# Editing a nanobody against an ATP synthase delta/epsilon subunit

The target is the ATP synthase F1 complex delta/epsilon subunit N-terminal domain-containing protein from the Microgenomates group.

Target sequence: MDTLQVRIVSPKGEVFKGEATAVSSRNSVGNFDILPQHANFVTLVRSEKIVVRLISGKAVEFKYDLAIVHAGLGKVDIYTDVPEEMTAK

Starting nanobody, numbered sequentially along the chain: QVQLVESGGGLVQAGGSLRLSCAASGYTSSIWMVGWFRQAPGKEREGVAAMLIPGDVSLYADSVKGRFTISRDKGKNTVYLQMDSLKPEDTATYYCAARDSSYRTSKFDQWGQGTQVTVSS

Predicted structure:
Amino acid sequence: MDTLQVRIVSPKGEVFKGEATAVSSRNSVGNFDILPQHANFVTLVRSEKIVVRLISGKAVEFKYDLAIVHAGLGKVDIYTDVPEEMTAK
Amino acid sequence: QVQLVESGGGLVQAGGSLRLSCAASGYTSSIWMVGWFRQAPGKEREGVAAMLIPGDVSLYADSVKGRFTISRDKGKNTVYLQMDSLKPEDTATYYCAARDSSYRTSKFDQWGQGTQVTVSS
């Protein structure tokens, strides 16, 4: 079973690290799912749940005012505390 | 506390290129994000490009994607904005800003003085 290495990092340190089968959330375009065979992908997530489905089948949820989700090479790195000034049009 | 100094602005013809530099000094090991912003007279300041320092993740405004590239030199504590295929619409004062992880706010709290970029047609 292909998996994702998920990491959530804040300015103060690592909040979460785990192996998952999917990461799901919502950006300005709509809902998205990140699966192990995904292409490179960077997006902003604003005040929406980020759902990490662990390999156990359990889902854990995170929510941040603004976060960057960076997916690539079987990894999903999520960076919190992104300044509001970076909401580009 | 971090100090930021921009350089590399100037006058260039449309289609030309410039590279802006943002040199950081002081306690730079806690920088979370560096952003480039610009402001033209009579307009609101807008984000242009940014780099998340952990992981070197780059973001761009749609208006500059494919033309501008943000990068950094870890050894010099310097972030660059390579601006190619410049248009008169890119004329603005360009500012470098940083989000320091030691501050509790999630805003850009450290700003440079700005550097002028003028693109003639």
């Amino acid at each position: 079973m292909d998996t994702l290495q998920v990491r959530i990092v804040s300015p103060k340190g690592e909040v979460f690290k785990g192996e998952a089968t999917a990461v799901s959330s919502r950006n300005s375009v709509g809902n998205f799912d990140i699966l192990p065979q995904h292409a490179n992908f960077v997006t902003l997530v604003r005040s929406e749940k980020i759902v990490v489905r662990l390999i156990s089948g359990k889902a854990v949820e995170f929510k941040y005012d603004l976060a960057i989700v960076h997916a690539g090479l079987g990894k999903v790195d999520i960076y919190t505390d992104v300044p509001e000034e970076m909401t580009a049009k | 506390q971090v100090q930021l100094v921009e350089s590399g602005g100037g006058l260039v013809q449309a289609g030309g290129s410039l590279r802006l530099s943002c040199a950081a000094s002081g306690y730079t090991s806690s920088i979370w994000m560096v952003g480039w912003f610009r402001q033209a007279p009579g307009k609101e300041r807008e984000g242009v490009a940014a780099m998340l320092i952990p992981g070197d993740v780059s973001l761009y405004a749609d208006s500059v994607k494919g033309r501008f590239t943000i990068s950094r030199d870890k050894g010099k504590n310097t972030v660059y904005l390579q601006m190619d295929s410049l248009k008169p619409e890119d004329t603005a004062t360009y500012y470098c800003a940083a989000r320091d992880s030691s501050y509790r706010t999630s805003k850009f709290d450290q700003w440079g003085q700005g550097t002028q970029v003028t693109v003639s047609s």

All structures here are modelled, and the effect of each edit is inferred from those predictions rather than measured.

1. The candidate W32P + K107E ranks far worse than the starting design, which remains the incumbent. In CDR1, the binder's W32 lies against the target's V9, S10, P11 and Y79 and hydrogen-bonds to the backbone of T80. In CDR3, K107 only grazes the target's P83 and E85. The candidate has no reliably modelled binding mode. Proline removes a large ring and its hydrogen-bond donor, while glutamate brings negative charge toward an acidic patch, so either edit could be responsible.

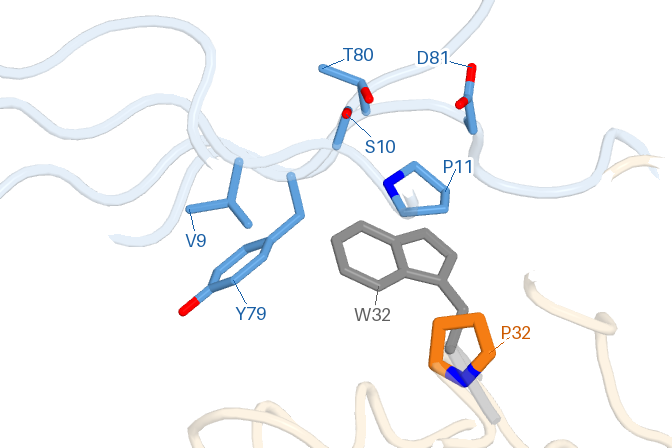
W32P, overlaid on the earlier pose near the target's V9, S10, P11 and Y79, with the old side chain gray, the new one orange and target residues blue. Only one of the repeated predictions is pictured each time, with dashes for its possible hydrogen bonds; a bond that most other predictions lack is treated as absent in the text.

2. With G55I + S106T, predicted binding is far weaker. The incumbent's G55, in CDR2, brushes the target's Y79, and its S106, in CDR3, rests on the target's D81. Both edits put β-branched residues in place of small ones, which may crowd the interface or restrict the loops. No dependable complex emerges to test that idea.

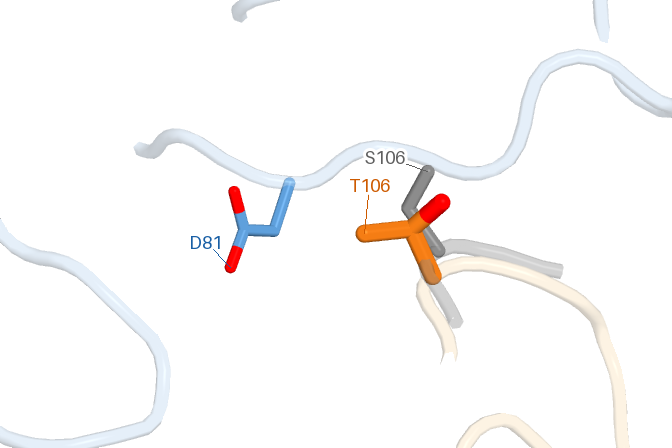
S106T beside the target's D81.

3. K107W alone ranks far worse. The binder's lysine makes only glancing contact with the target's P83 and E85, yet replacing it leaves the nanobody without a convincing placement. Lost positive charge near the target's glutamates, the bulk of the indole, or both may explain this. A residue with little direct contact is not necessarily free to change.

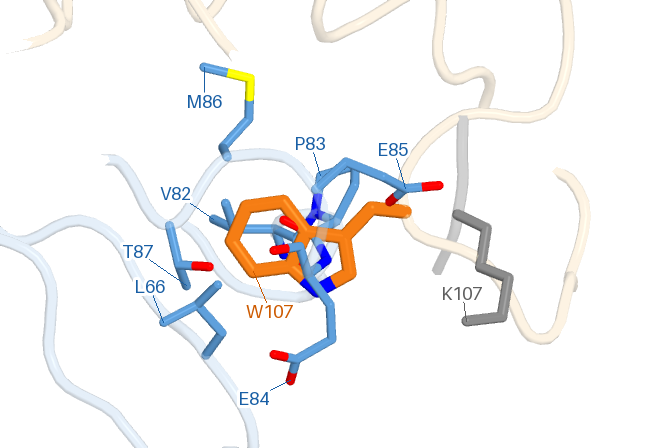
K107W, overlaid on the earlier pose near the target's P83, E84 and E85.

4. For L59D + R99W, predicted binding is far weaker. The incumbent's L59, in CDR2, packs against the target's I68, while R99, in CDR3, forms a salt bridge with the target's D81 and leans on P83. The candidate's orientation is uncertain. Aspartate is a poor partner for isoleucine and tryptophan cannot form a salt bridge, so each edit plausibly carries a cost.

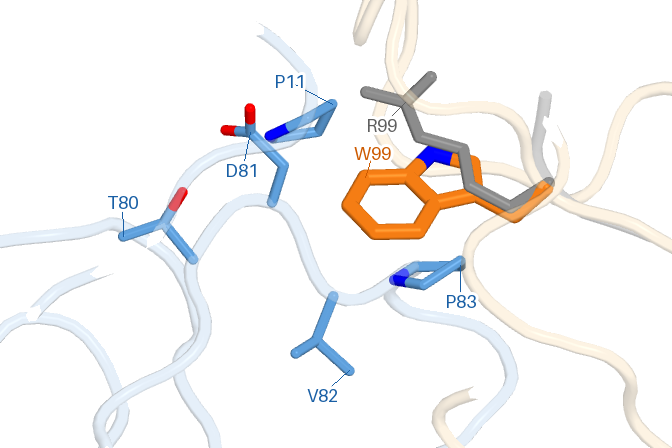
R99W, overlaid on the earlier pose near the target's P11, D81 and P83.

5. M33G + L59Y ranks far worse, so the starting design is still the incumbent. Its M33, in CDR1, spans the target's nonpolar V82, P83 and M86. Glycine would leave that surface uncovered, and tyrosine would need more room than leucine beside the target's I68. No trustworthy complex is predicted, and this pairing cannot separate the two effects.

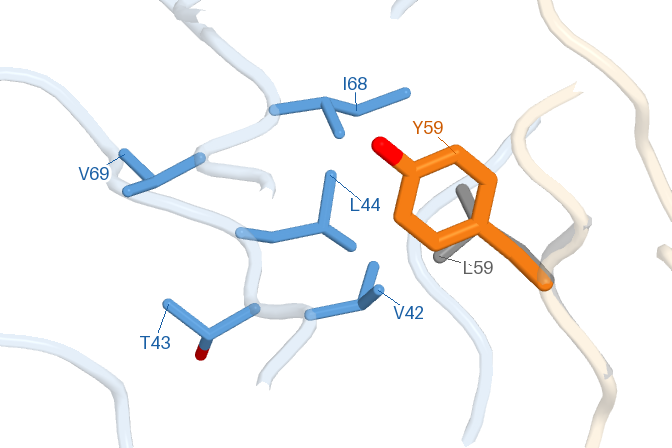
L59Y, overlaid on the earlier pose near the target's V42, L44 and I68.

6. The candidate L52V + K107R ranks better and becomes the incumbent. In CDR2, the shorter valine keeps leucine's contact with the target's Y79 but no longer reaches I68. Arginine, where lysine barely made contact, packs against the target's E84 and E85 and forms salt bridges with both. The framework residue F37 also loses contact with the target's M86. Better charge pairing by the broad guanidinium group is an attractive explanation, although neither edit is tested alone.

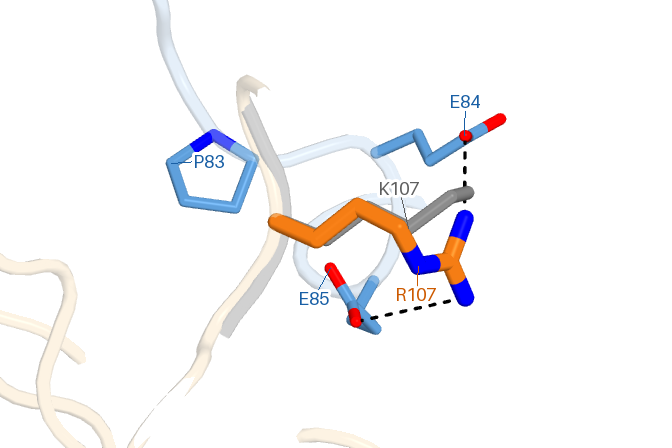
K107R beside the target's P83, E84 and E85.

7. With L59Y by itself, predicted binding is far weaker. The incumbent's leucine now sits against the target's V42 and I68, both on β-strands, whereas the tyrosine candidate finds no reliable fit. This isolates an edit from candidate 5 and suggests that the aliphatic patch suits a compact, branched side chain more than a long, rigid ring.

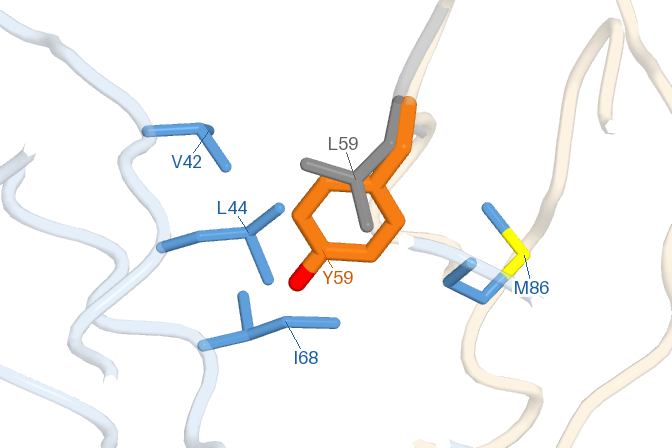
L59Y, overlaid on the earlier pose among the target's V42, L44, I68 and M86.

8. W32Y ranks better and is carried forward in the new incumbent. Tyrosine gives up tryptophan's packing on the target's V9 and Y79, but stays against S10 and P11 and adds packing on T80. It keeps the hydrogen bond to the backbone of T80 and makes another to that of V9. Elsewhere, the binder's M33 and L59 gain contact with the target's M86. The likely advantage is that a hydroxyl can both donate and accept hydrogen bonds, linking these target segments while the ring preserves packing.

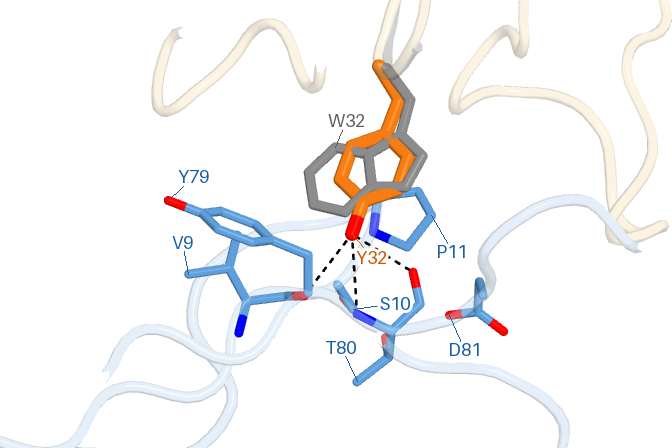
W32Y among the target's V9, S10, P11, Y79 and T80.

9. Predicted binding is weaker with G55N. Asparagine packs against and hydrogen-bonds to the target's Y79, which glycine hardly reaches. However, the binder's L59 loses the target's M86, and R99 loses a hydrogen bond to the backbone of the target's D81. The local gain seems to cost fit elsewhere, perhaps because CDR2 needs glycine's small size or flexibility.

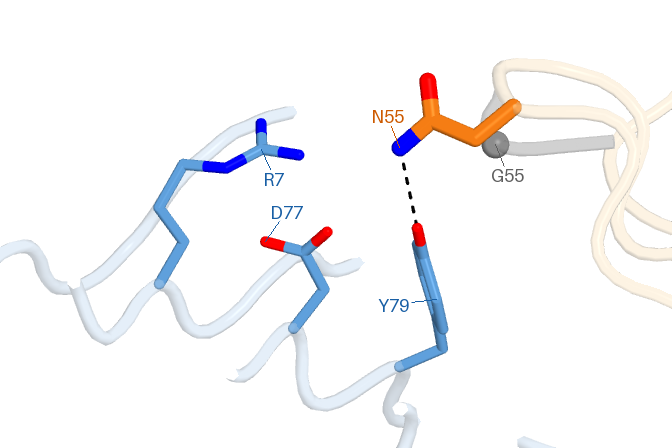
G55N near the target's R7, D77 and Y79.

10. M33L + S106Y ranks worse. Leucine retains the target's V82 and P83 but misses I68 and M86, which the longer methionine reaches. Tyrosine only skims the target's P83 and E84, giving up serine's packing on D81 and its backbone-to-backbone hydrogen bond with E84. The binder's R99 and F108 also lose hydrogen bonds, to the target's D81 and E85 respectively. Both edits appear to loosen the hold on this stretch, in unknown proportions.

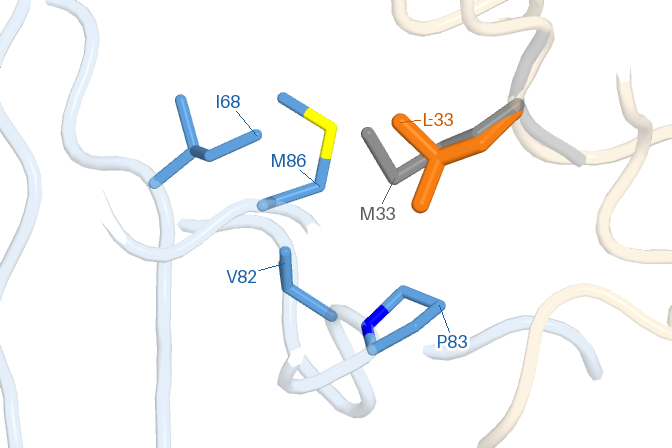
M33L among the target's I68, V82, P83 and M86.

11. With P54M + R107W, predicted binding is far weaker. In CDR2, methionine reaches the target's V9, whereas proline just brushes Y79. Tryptophan packs on the target's E85, replacing an arginine that in this incumbent only grazes P83, E84 and E85. The binder's F37 regains the target's M86, but L59 loses it, and M33 loses both M86 and I68. The result echoes candidate 3, suggesting that tryptophan is a poor substitute for positive charge here, though P54M may share the cost.

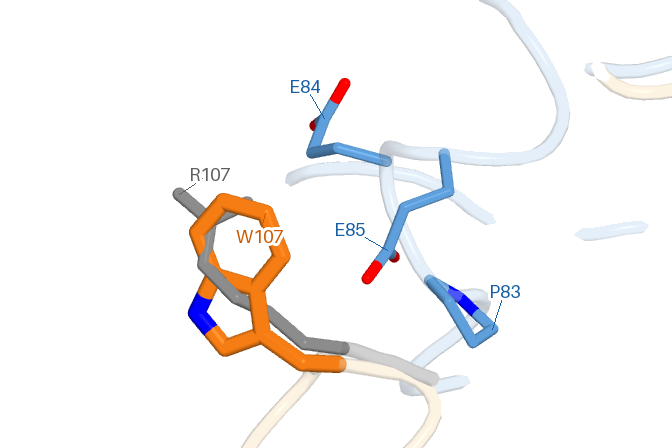
R107W beside the target's P83, E84 and E85.

12. The candidate S58Y + R107Q ranks worse. The binder's S58, in CDR2, lightly touches the target's V42, and tyrosine finds no lasting partner. Glutamine stays loosely beside the target's P83 and E85. The binder's M33 slips off the target's I68, and R99 and S106 lose their hydrogen bonds to the backbone of the target's D81 and E84. Removing the charge may weaken attraction to this acidic segment, but the tyrosine's share is unknown.

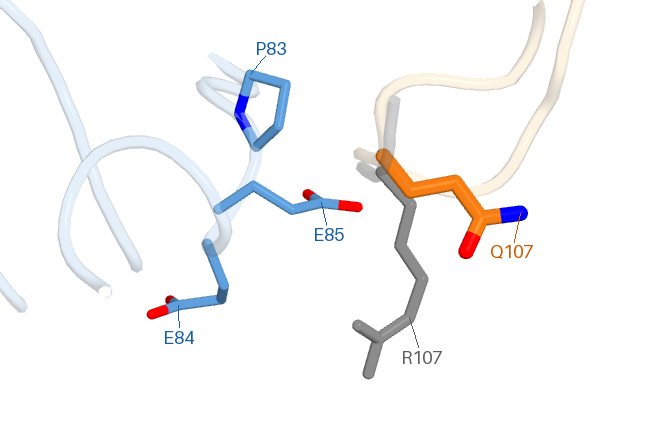
R107Q beside the target's P83, E84 and E85.

13. S58T ranks about the same, and the incumbent stays. Threonine, like serine, scarcely meets the target's V42. The binder's P54 gains a hydrogen bond from its backbone to the target's Y79, while M33 loses the target's I68. A conservative edit at this peripheral position appears to be tolerated without benefit.

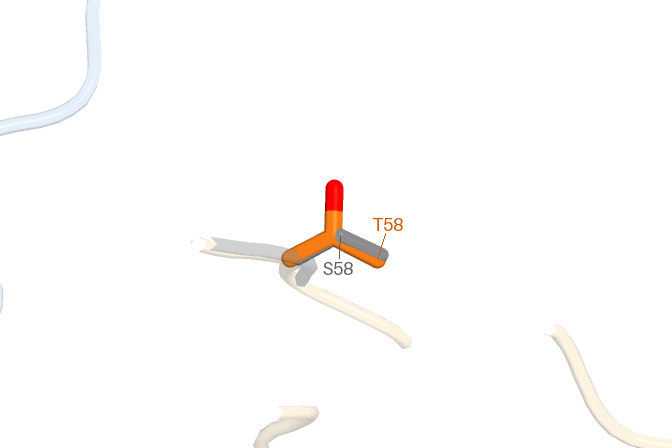
S58T, with no target residue close enough to be drawn.

14. L59F + R107S ranks far worse. The incumbent's leucine contacts the target's V42, L44, I68 and M86, while phenylalanine keeps only V42 and I68. Serine is marginal to the target's P83 and E85, and the binder's M33, R99 and S106 suffer the same losses as in candidate 12. Although the edits cannot be separated, the result fits the earlier difficulties with a ring at binder position 59 and an uncharged residue at 107.

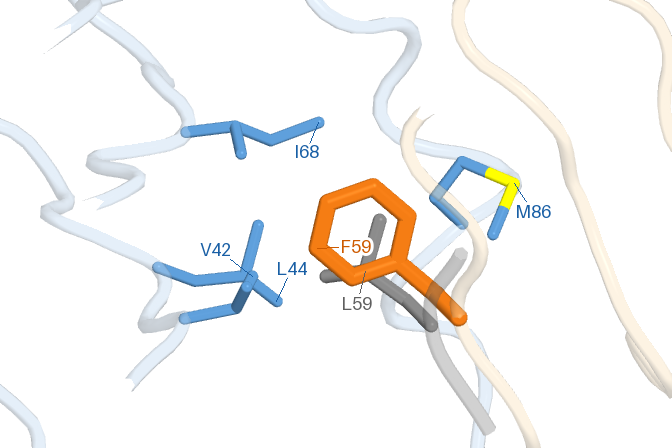
L59F among the target's V42, L44, I68 and M86.

15. Predicted binding is far weaker with Y32I. The incumbent's tyrosine hydrogen-bonds to the backbone of the target's V9 and T80 while packing on S10, P11 and T80. With isoleucine, no credible arrangement of the complex is found. Hydrophobicity alone seems insufficient: tryptophan and tyrosine both offer a flat ring and a polar group, and isoleucine offers neither.

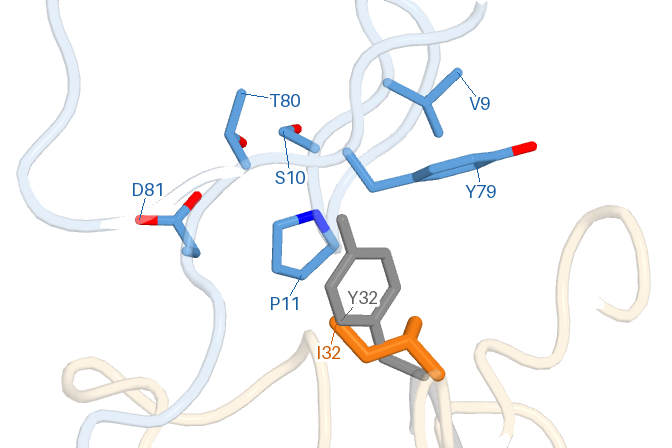
Y32I, overlaid on the earlier pose near the target's V9, S10, P11 and T80.

16. D100T + Y103S ranks better and replaces the incumbent. Neither CDR3 position makes sustained contact with the target, before or after. Elsewhere, the binder's P54 gains packing on the target's V9, and R99 on the target's P11. The edited residues' contacts do not explain the improvement. A change in loop shape, or the removal of negative charge near an acidic surface, may contribute.

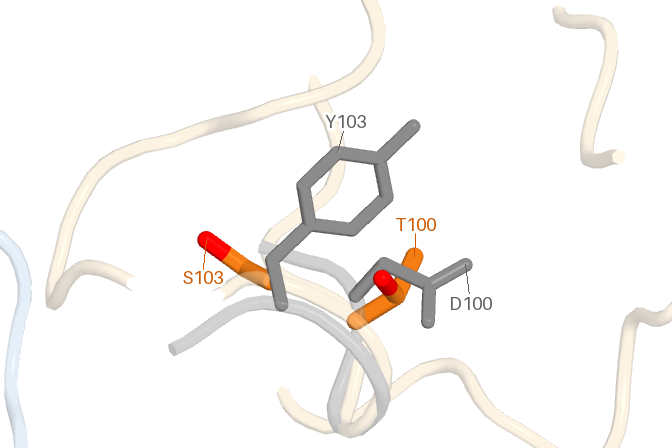
D100T + Y103S, with no target residue close enough to be drawn.

Candidate 16 is the best design overall. It carries W32Y + L52V + D100T + Y103S + K107R, ranks far better than the start and has a confidently predicted interface.

Final sequence: QVQLVESGGGLVQAGGSLRLSCAASGYTSSIYMVGWFRQAPGKEREGVAAMVIPGDVSLYADSVKGRFTISRDKGKNTVYLQMDSLKPEDTATYYCAARTSSSRTSRFDQWGQGTQVTVSS

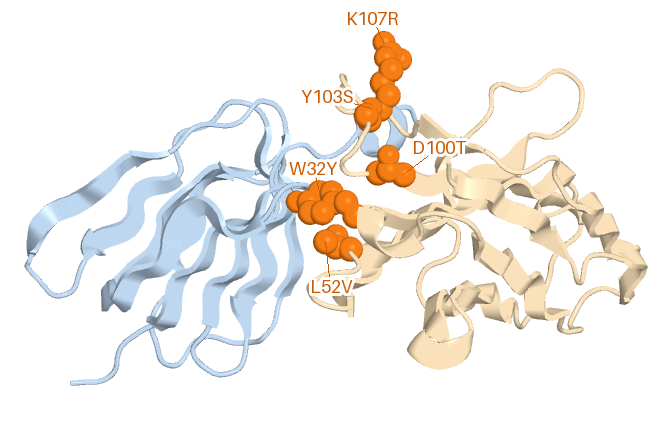
The final complex, with the target pale blue, the binder pale orange and side chains that differ from the start as orange spheres.

For this target, the predictions favor a hydrogen-bonding aromatic residue at binder position 32, with tyrosine preferred for reaching the backbone of the target's V9 and T80. They also favor close nonpolar packing: the binder's flexible M33 across the target's I68, V82, P83 and M86, and its compact L59 against V42, I68 and M86. The binder's V52 and V57 cover the target's Y79, and F108 rests on P83, E85 and M86, though positions 57 and 108 were never varied.

Along the target's acidic stretch from D81 to E85, the favored designs keep arginine at binder position 99, a small serine at 106 and a positive residue at 107, even though the salt bridges do not persist in the final model. Much of this evidence comes from paired edits. The predictions argue against proline or isoleucine at binder position 32, aromatic rings at 59, larger replacements for G55, neutral or acidic residues at 107, and new local contacts gained at the expense of the wider fit.